Fitting a helical minibinder to an archaeal DUF86 protein

The site on this DUF86 domain-containing protein, from a Thermoprotei archaeon, posed a problem of mixed chemistry. Its helices presented a broad surface of aliphatic and aromatic side chains, interspersed with charged groups and exposed backbone. A binder had to cover the nonpolar part without burying polar groups that lacked partners. All structures and effects on binding described here were predicted by computation, and none was measured.

The target sequence was: MLKIFKDIQDALDELKAITRFSESDFLSNRTLRFSARFSVIQIVEAASDLGIAILEKDFSETAESYREVFTKLALKGVIKSETAEELEKMSSLRNMIIHRYWGVDDRKIYQRGRRICV

The starting binder, of 69 residues, was: MSRKELRKLRKKGKKLEKKMKKNGGSVIFEFFYDLFEYFMKNGDPEIAIFIFAILLIIVEEEEEEEEER

Computed backbone of the complex, before any changes:
């Protein structure tokens, strides 16, 4: 439990530092783009791991994907449906980063990063 | 943790939530706020206190920006 919270805190701190740059500066800086990609992945995975722990401990359930974790949390009343929808969108963004389906859109990562931190 | 301390903590969490919604909200803030309420309701105050510290970190930067403007 504590490790998951620390991982999320580290990723949030990194995203905060990145979003202090303008979108233009971010898009022109490879190091910032890679750091933002990693931070999004870390946040989605840590939030999903926390959600899985809650589902298993309090509801004796499992989930087969990160998206399903957030859907089930909302169905159980742990999080609001609106919150789950945004996290599902972040799960899709994480999948794009990992699998490189249609190329990574770093503008979306920057914009989502501001939504995560602010 | 006493009933008085739990009630005070829950009120503080509600103030933070209202402040963040006024400023456009944050996905991860809303996630942790929902978890905070869940653990407060289900009697796990050590976890709820830890989550509250995370909520404060998210909000503190917002307060500093408002004061500087």
């Amino acid at each position: 439990m504590l490790k998951i919270f620390k991982d999320i805190q580290d990723a949030l701190d990194e995203l905060k530092a990145i979003t202090r740059f303008s979108e233009s500066d971010f898009l022109s800086n490879r190091t910032l783009r890679f750091s933002a990609r990693f931070s999004v992945i870390q946040i989605v995975e840590a939030a999903s791991d926390l959600g899985i722990a809650i589902l298993e401990k309090d509801f004796s359930e499992t989930a087969e994907s990160y998206r399903e974790v957030f859907t089930k949390l909302a169905l159980k009343g742990v999080i609001k449906s609106e919150t789950a929808e945004e996290l599902e969108k972040m799960s899709s963004l994480r999948n794009m980063i990992i699998h490189r389906y249609w190329g990574v859109d770093d503008r979306k990562i920057y914009q989502r990063g501001r939504r995560i931190c602010v | 943790m006493s009933r008085k301390e739990l009630r005070k903590l829950r009120k503080k969490g509600k103030k933070l939530e209202k402040k963040m919604k006024k400023n456009g909200g944050s996905v991860i803030f809303e996630f942790f706020y929902d978890l905070f309420e869940y653990f407060m309701k289900n009697g796990d105050p050590e976890i709820a206190i830890f989550i509250f510290a995370i909520l404060l970190i998210i909000v503190e930067e917002e307060e500093e920006e408002e004061e500087e403007r």

The binder's second helix laid V27, I28, F31, F32, L35 and Y38 against the target, while its third helix covered target F5 and reached toward target K16. Each candidate was made from, and compared with, the best design up to that point, called the parent sequence. Changes always refer to binder residues.

The first candidate combined F31→H and F32→M in the second helix. F31 had rested against target A47, I79 and L87, and F32 against target F5 and I8. The candidate ranked far lower, and no reliable binding mode emerged. Placing a polar imidazole among aliphatic side chains was a plausible cause, although the methionine's share could not be separated.

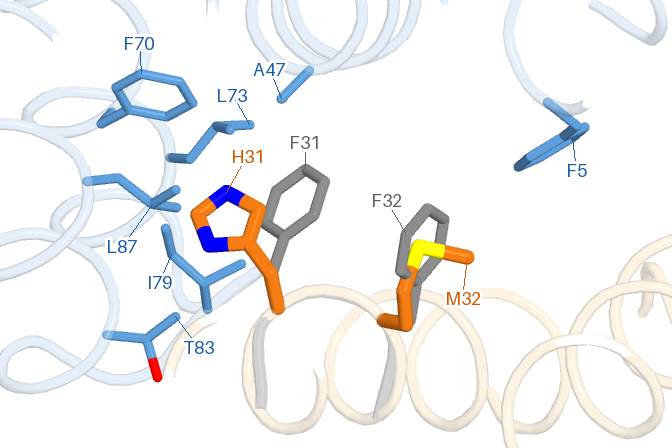
F31→H and F32→M overlaid on the parent's pose near target F5, A47, I79 and L87, with old side chains in gray, new ones in orange and target residues in blue. Each close-up shows one of several predicted models, with close polar atoms joined by dashes; some don't hold up in repeat predictions, and the text doesn't count them.

V27→L and L35→R came next. V27, at the start of the second helix, had touched target E86 and L87 and hydrogen-bonded through its backbone to target R115; L35 had lain against target L50. The pair was computed to be strongly unfavorable, leaving the complex without a dependable model. Arginine probably brought a charge into nonpolar surroundings, and the longer leucine may also have fitted poorly.

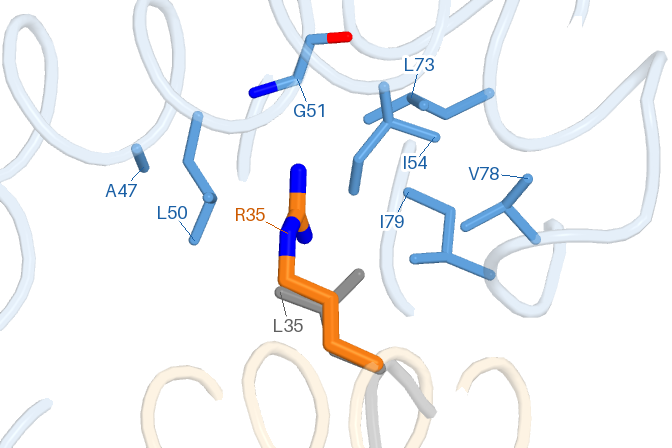
L35→R overlaid on the parent's pose, near target L50, I54 and I79.

Another candidate joined F32→L to I47→Y in the third helix. F32 had contacted target F5 and I8, whereas I47 only grazed target M1 and F5. This candidate ranked far higher and became the parent sequence. L32 still met F5, and Y47 settled against M1. Elsewhere, binder V27 reached target M90, binder I28 exchanged target I116 for I43, and binder E17 paired with target K80. The smaller leucine may have let the helix seat differently, but neither change was tested alone.

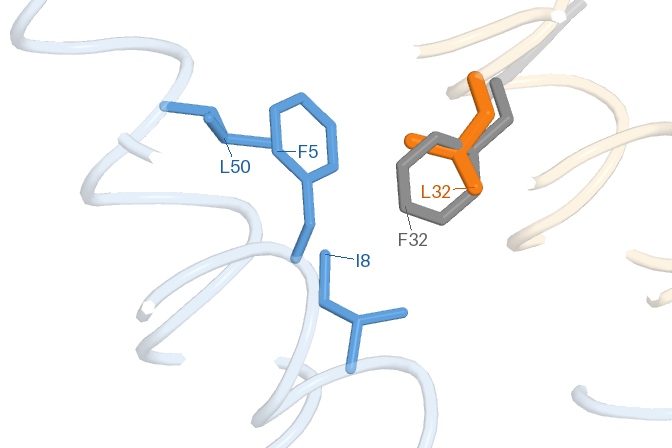
F32→L beside target F5, I8 and L50.

On this new parent, I28→F was paired with I54→M. I28 had touched target L12 and I43, and binder I54, in the third helix, had touched target F5. The ranking was essentially unchanged, so the parent was retained. F28 contacted target I8, L12 and A47, and M54 stayed on F5, but binder V27 lost target M90. These positions appeared to tolerate other hydrophobic shapes, with gains perhaps offsetting losses.

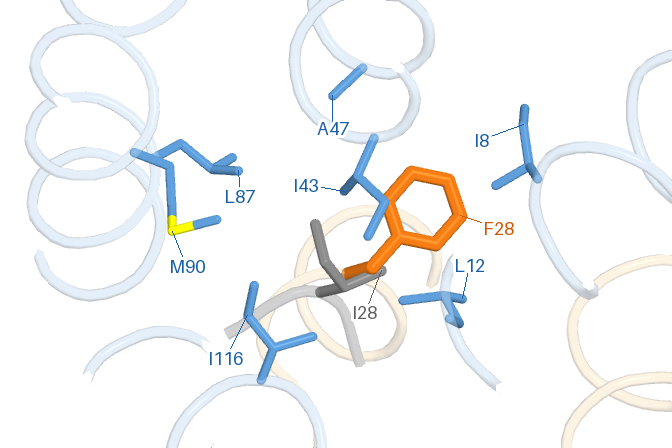
I28→F among target I8, L12, I43 and A47.

E65→D shortened an acidic side chain late in the third helix, where the glutamate had lain against target R20 and formed a salt bridge with it. The change was computed to be neutral and was not kept. D65 paired with target K16 as well as R20, suggesting that these long, flexible basic side chains could adapt to either acid.

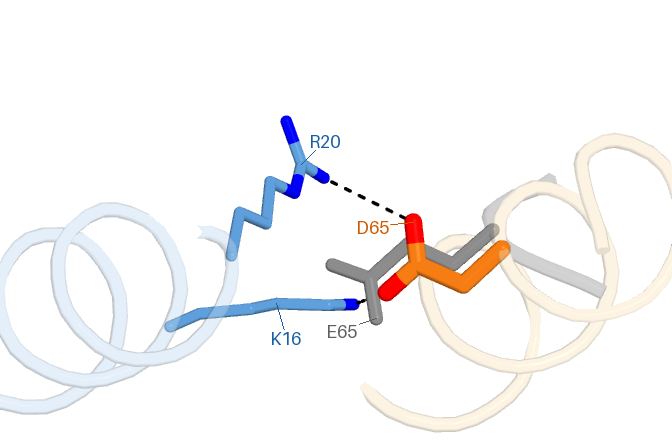
E65→D with target K16 and R20.

D34→W altered the middle of the second helix. The aspartate had touched target I79 and K80, formed a salt bridge with K80, and hydrogen-bonded to the K80 backbone and to target T83. The change was predicted to weaken binding greatly. W34 still lay against I79 and K80, but the polar bonds disappeared, as did the salt bridges from binder E17 and E30 to K80. A large ring apparently could not substitute for a compact carboxylate that satisfied both a charge and neighboring hydrogen-bond donors.

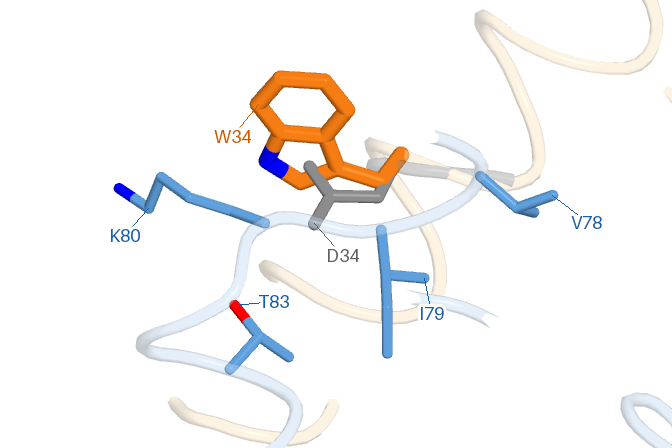
D34→W near target I79, K80 and T83.

Y47→I, which restored the starting residue, was combined with F50→T in the third helix. Y47 had rested on target M1, and F50 on target L2 and F5. The candidate ranked higher and replaced the parent sequence. I47 only brushed M1 and T50 retained F5, while binder I28 regained target I116, binder I54 reached target Q9 and binder I58 met target L12. Less bulk near the target's amino terminus may have let the rest of the helix approach more closely, though the gain belonged to the pair. The tyrosine was evidently dispensable in this setting.

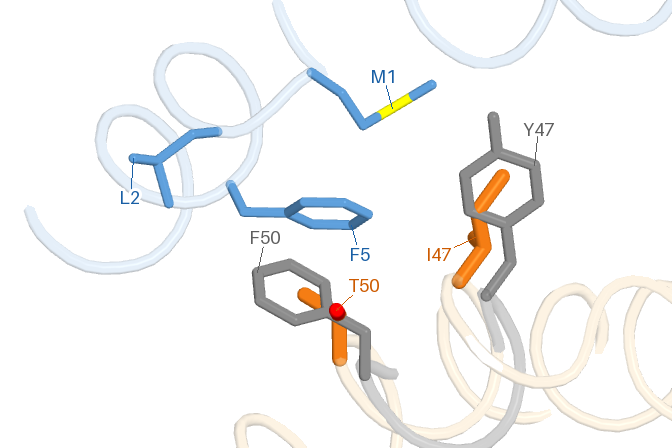
F50→T and Y47→I against target M1, L2 and F5.

L32→W then enlarged a second-helix side chain that, in the current parent, touched target I8. Binding was predicted to strengthen, and the tryptophan was carried forward. W32 spanned target F5, I8 and L50 and hydrogen-bonded to target Q9; binder F31 also gained target L50, while losing target F70. Indole offers a broad nonpolar face with an NH at its edge, which probably suited a hydrophobic patch bordered by glutamine. Phenylalanine, the starting residue, had no such donor.

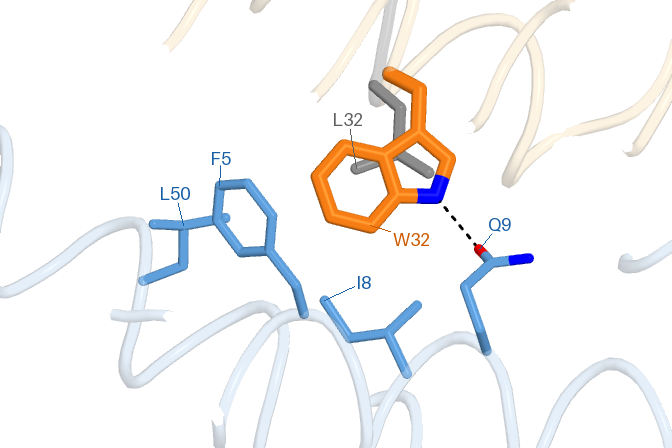
L32→W with target F5, I8, Q9 and L50.

G25→N, in the loop before the second helix, was tested with I57→K in the third. G25 had lain at the margin of target V118, and I57 had no persistent target contact. The combination was computed to be unfavorable. N25 found no lasting partner, and K57 only skimmed target D13. Binder S26 lost its hydrogen bond to the target I116 backbone, and binder V27 lost target L87. This suggested a disturbed loop, although the lysine could have contributed.

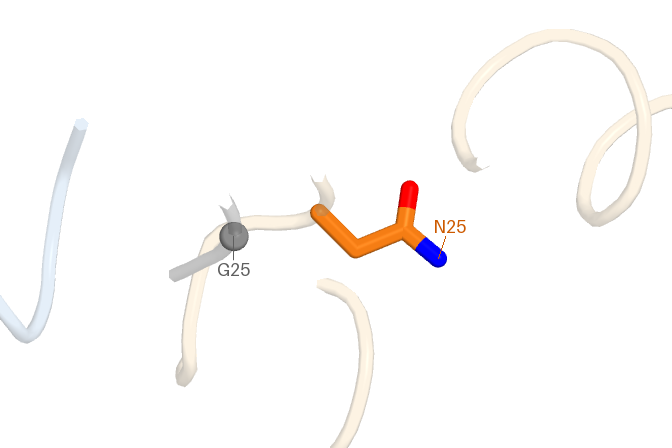
G25→N, with no target residue near enough to be drawn.

E65→D was tried again on the parent carrying W32, in which the glutamate already paired with target K16 and R20. The ranking stayed about level, and E65 remained. Aspartate preserved the same salt bridges, consistent with little sensitivity to side-chain length here.

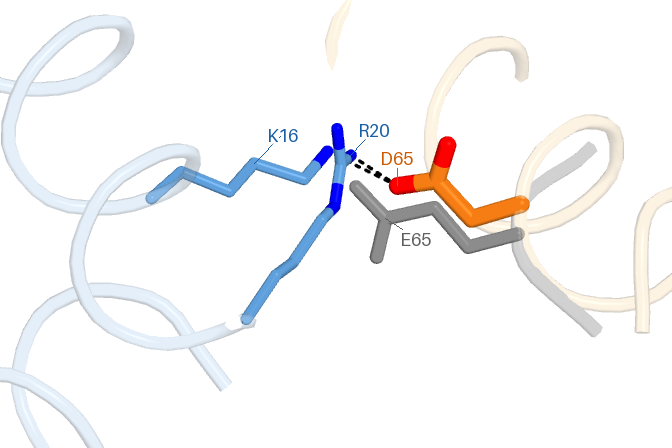
E65→D facing target K16 and R20.

The following candidate carried G25→N and V27→T. G25 had only brushed target V118, but V27 now nestled among target E86, L87, M90 and I116, with backbone hydrogen bonds to target R115 and I116. A large weakening of binding was predicted. N25 had no stable contact, T27 retained only E86 and I116, and binder S26 lost its hold on target I116 and V118. Threonine resembles valine in shape but replaces a methyl with a hydroxyl, which was probably unwelcome beside leucine and methionine. Either change could have displaced the loop.

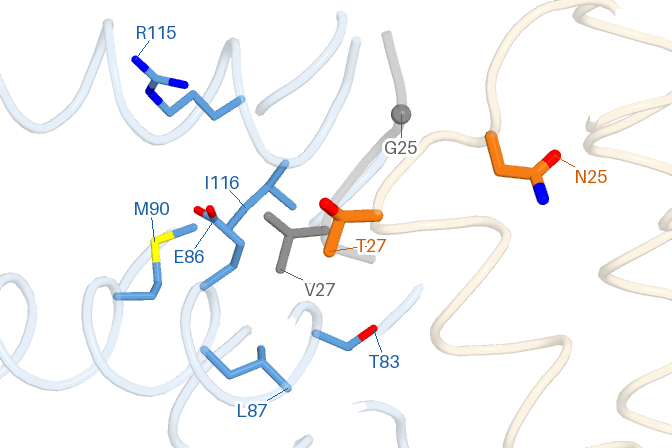
V27→T and G25→N near target E86, L87, M90 and I116.

V27→T was also combined with E65→D, changing both the valine that lay among target E86, L87, M90 and I116 and the glutamate paired with target K16 and R20. This candidate ranked far below the parent sequence. T27 touched I116 and hydrogen-bonded to the target R115 backbone but left the other side chains, and D65 kept only R20. Binder S26 again came away from target I116 and V118. Since E65→D alone had been neutral, threonine was the likelier cause.

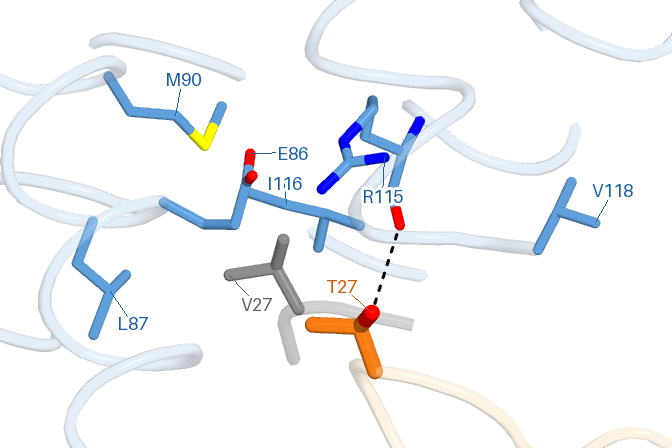
V27→T beside target L87, M90, R115 and I116.

G25→L changed only the loop glycine, with its marginal contact to target V118. The candidate ranked lower. L25 made no sustained contact, and binder S26 lost both its bond to the target I116 backbone and its contact with V118. Because asparagine had also accompanied a loosening of S26, the loop probably relied on a backbone conformation that glycine adopts more easily than either replacement.

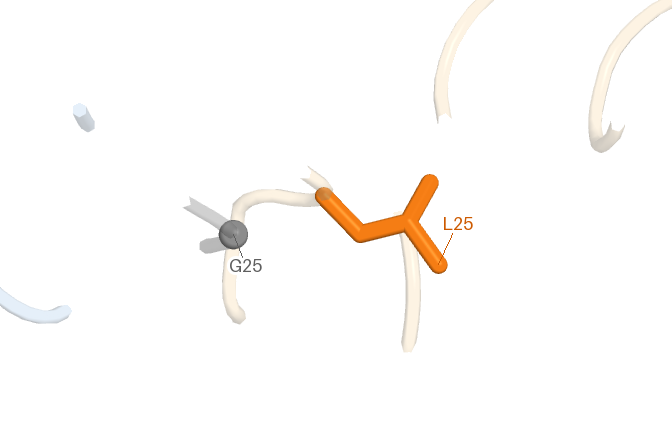
G25→L, with no target residue within drawing range.

V27→Y and Y38→Q changed opposite ends of the second helix. V27 had occupied the pocket by target L87 and M90, while Y38 had covered target I54, F59 and V78 and hydrogen-bonded to target D58. Together they were computed to be highly unfavorable, and the binder could not be placed with confidence. Tyrosine may have been too large for the valine's pocket, and glutamine lacked the aromatic surface of Y38; either could have accounted for the result.

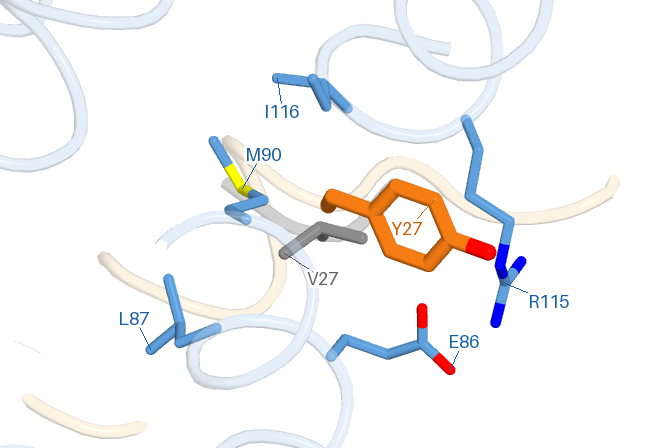
V27→Y overlaid on the parent's pose, near target E86, L87, M90 and I116.

V27→E and I54→E introduced acids where V27 had touched target E86, L87, M90 and I116 and binder I54 had touched target F5 and Q9. Predicted binding weakened sharply, with no trustworthy arrangement of the complex. Burying carboxylates against nonpolar surfaces would cost hydration, and E27 might also have been repelled by target E86, though the separate effects were unresolved.

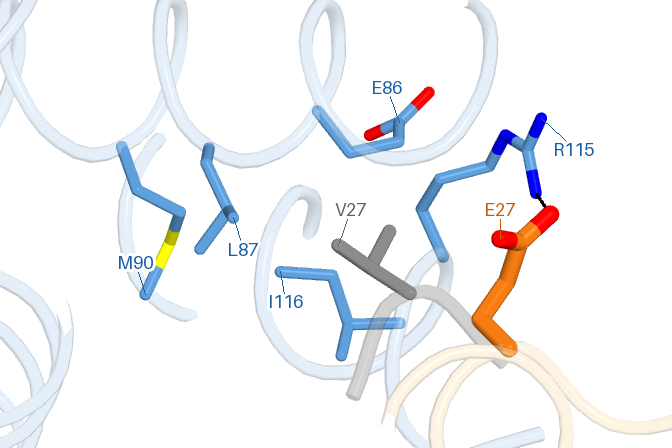
V27→E near target E86, L87, M90 and I116.

V27→T was then made alone, in the pocket where valine met target E86, L87, M90 and I116. It ranked far lower. T27 touched only I116, the backbone bonds at this position were gone, and binder S26 lost its hydrogen bond to target I116. This showed that threonine was sufficient for a large predicted loss. As the shape was nearly conserved, polarity was the likely fault, with nonpolar packing perhaps needed to align the backbone bonds.

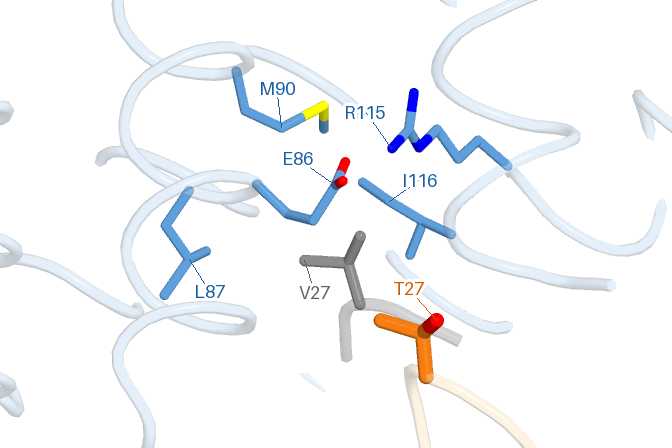
V27→T among target E86, L87, M90 and I116.

E60→L was paired with E65→D in the third helix. E60 had no regular target contact, and E65 had formed salt bridges with target K16 and R20. Predicted binding was little affected, and the parent sequence stood. L60 stayed clear of the target and D65 kept the salt bridges, so the added hydrophobic surface presumably had nothing to cover.

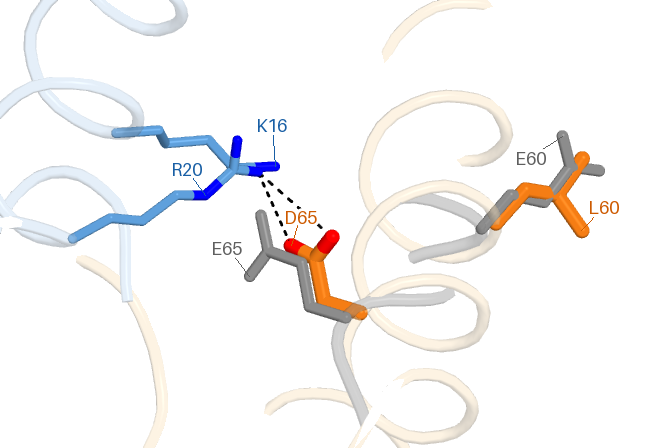
E65→D and E60→L, with target K16 and R20.

The best design overall was the candidate that introduced W32. It ranked far higher than the start and had a confidently predicted interface, yet differed only by F32→W and F50→T, position 47 having returned to isoleucine.

Its sequence was: MSRKELRKLRKKGKKLEKKMKKNGGSVIFEFWYDLFEYFMKNGDPEIAITIFAILLIIVEEEEEEEEER

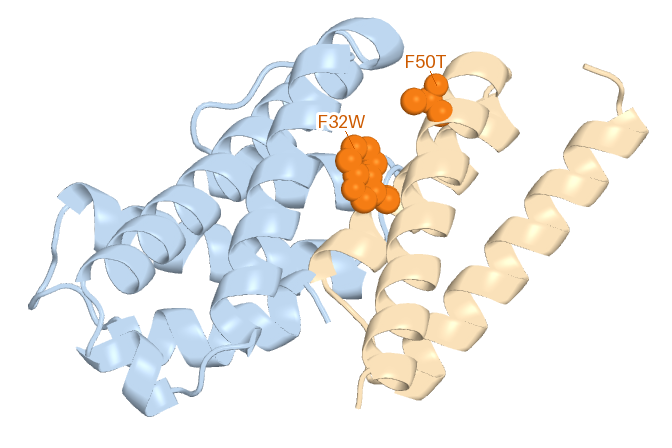
The final complex, with the target in pale blue, the binder in pale orange and the side chains that differ from the start as orange spheres.

For this target, the predictions favored an interface carried by the binder's second helix. They called for a small nonpolar valine at position 27, against target L87, M90 and I116, and a tryptophan at 32, covering target F5, I8 and L50 while bonding to Q9. Aspartate at 34 suited target K80 and T83, and glycine at 25 appeared to preserve the loop's backbone contacts. Binder F31, L35 and Y38 supplied the remaining core packing, although they were changed only in pairs. Binder positions 28 and 54 accepted other hydrophobic residues, a small threonine served at 50, and either acid at 65 complemented target K16 and R20. The models argued against polarity at 27, bulk in place of the carboxylate at 34, side chains at 25 and, less directly, charges within the hydrophobic face.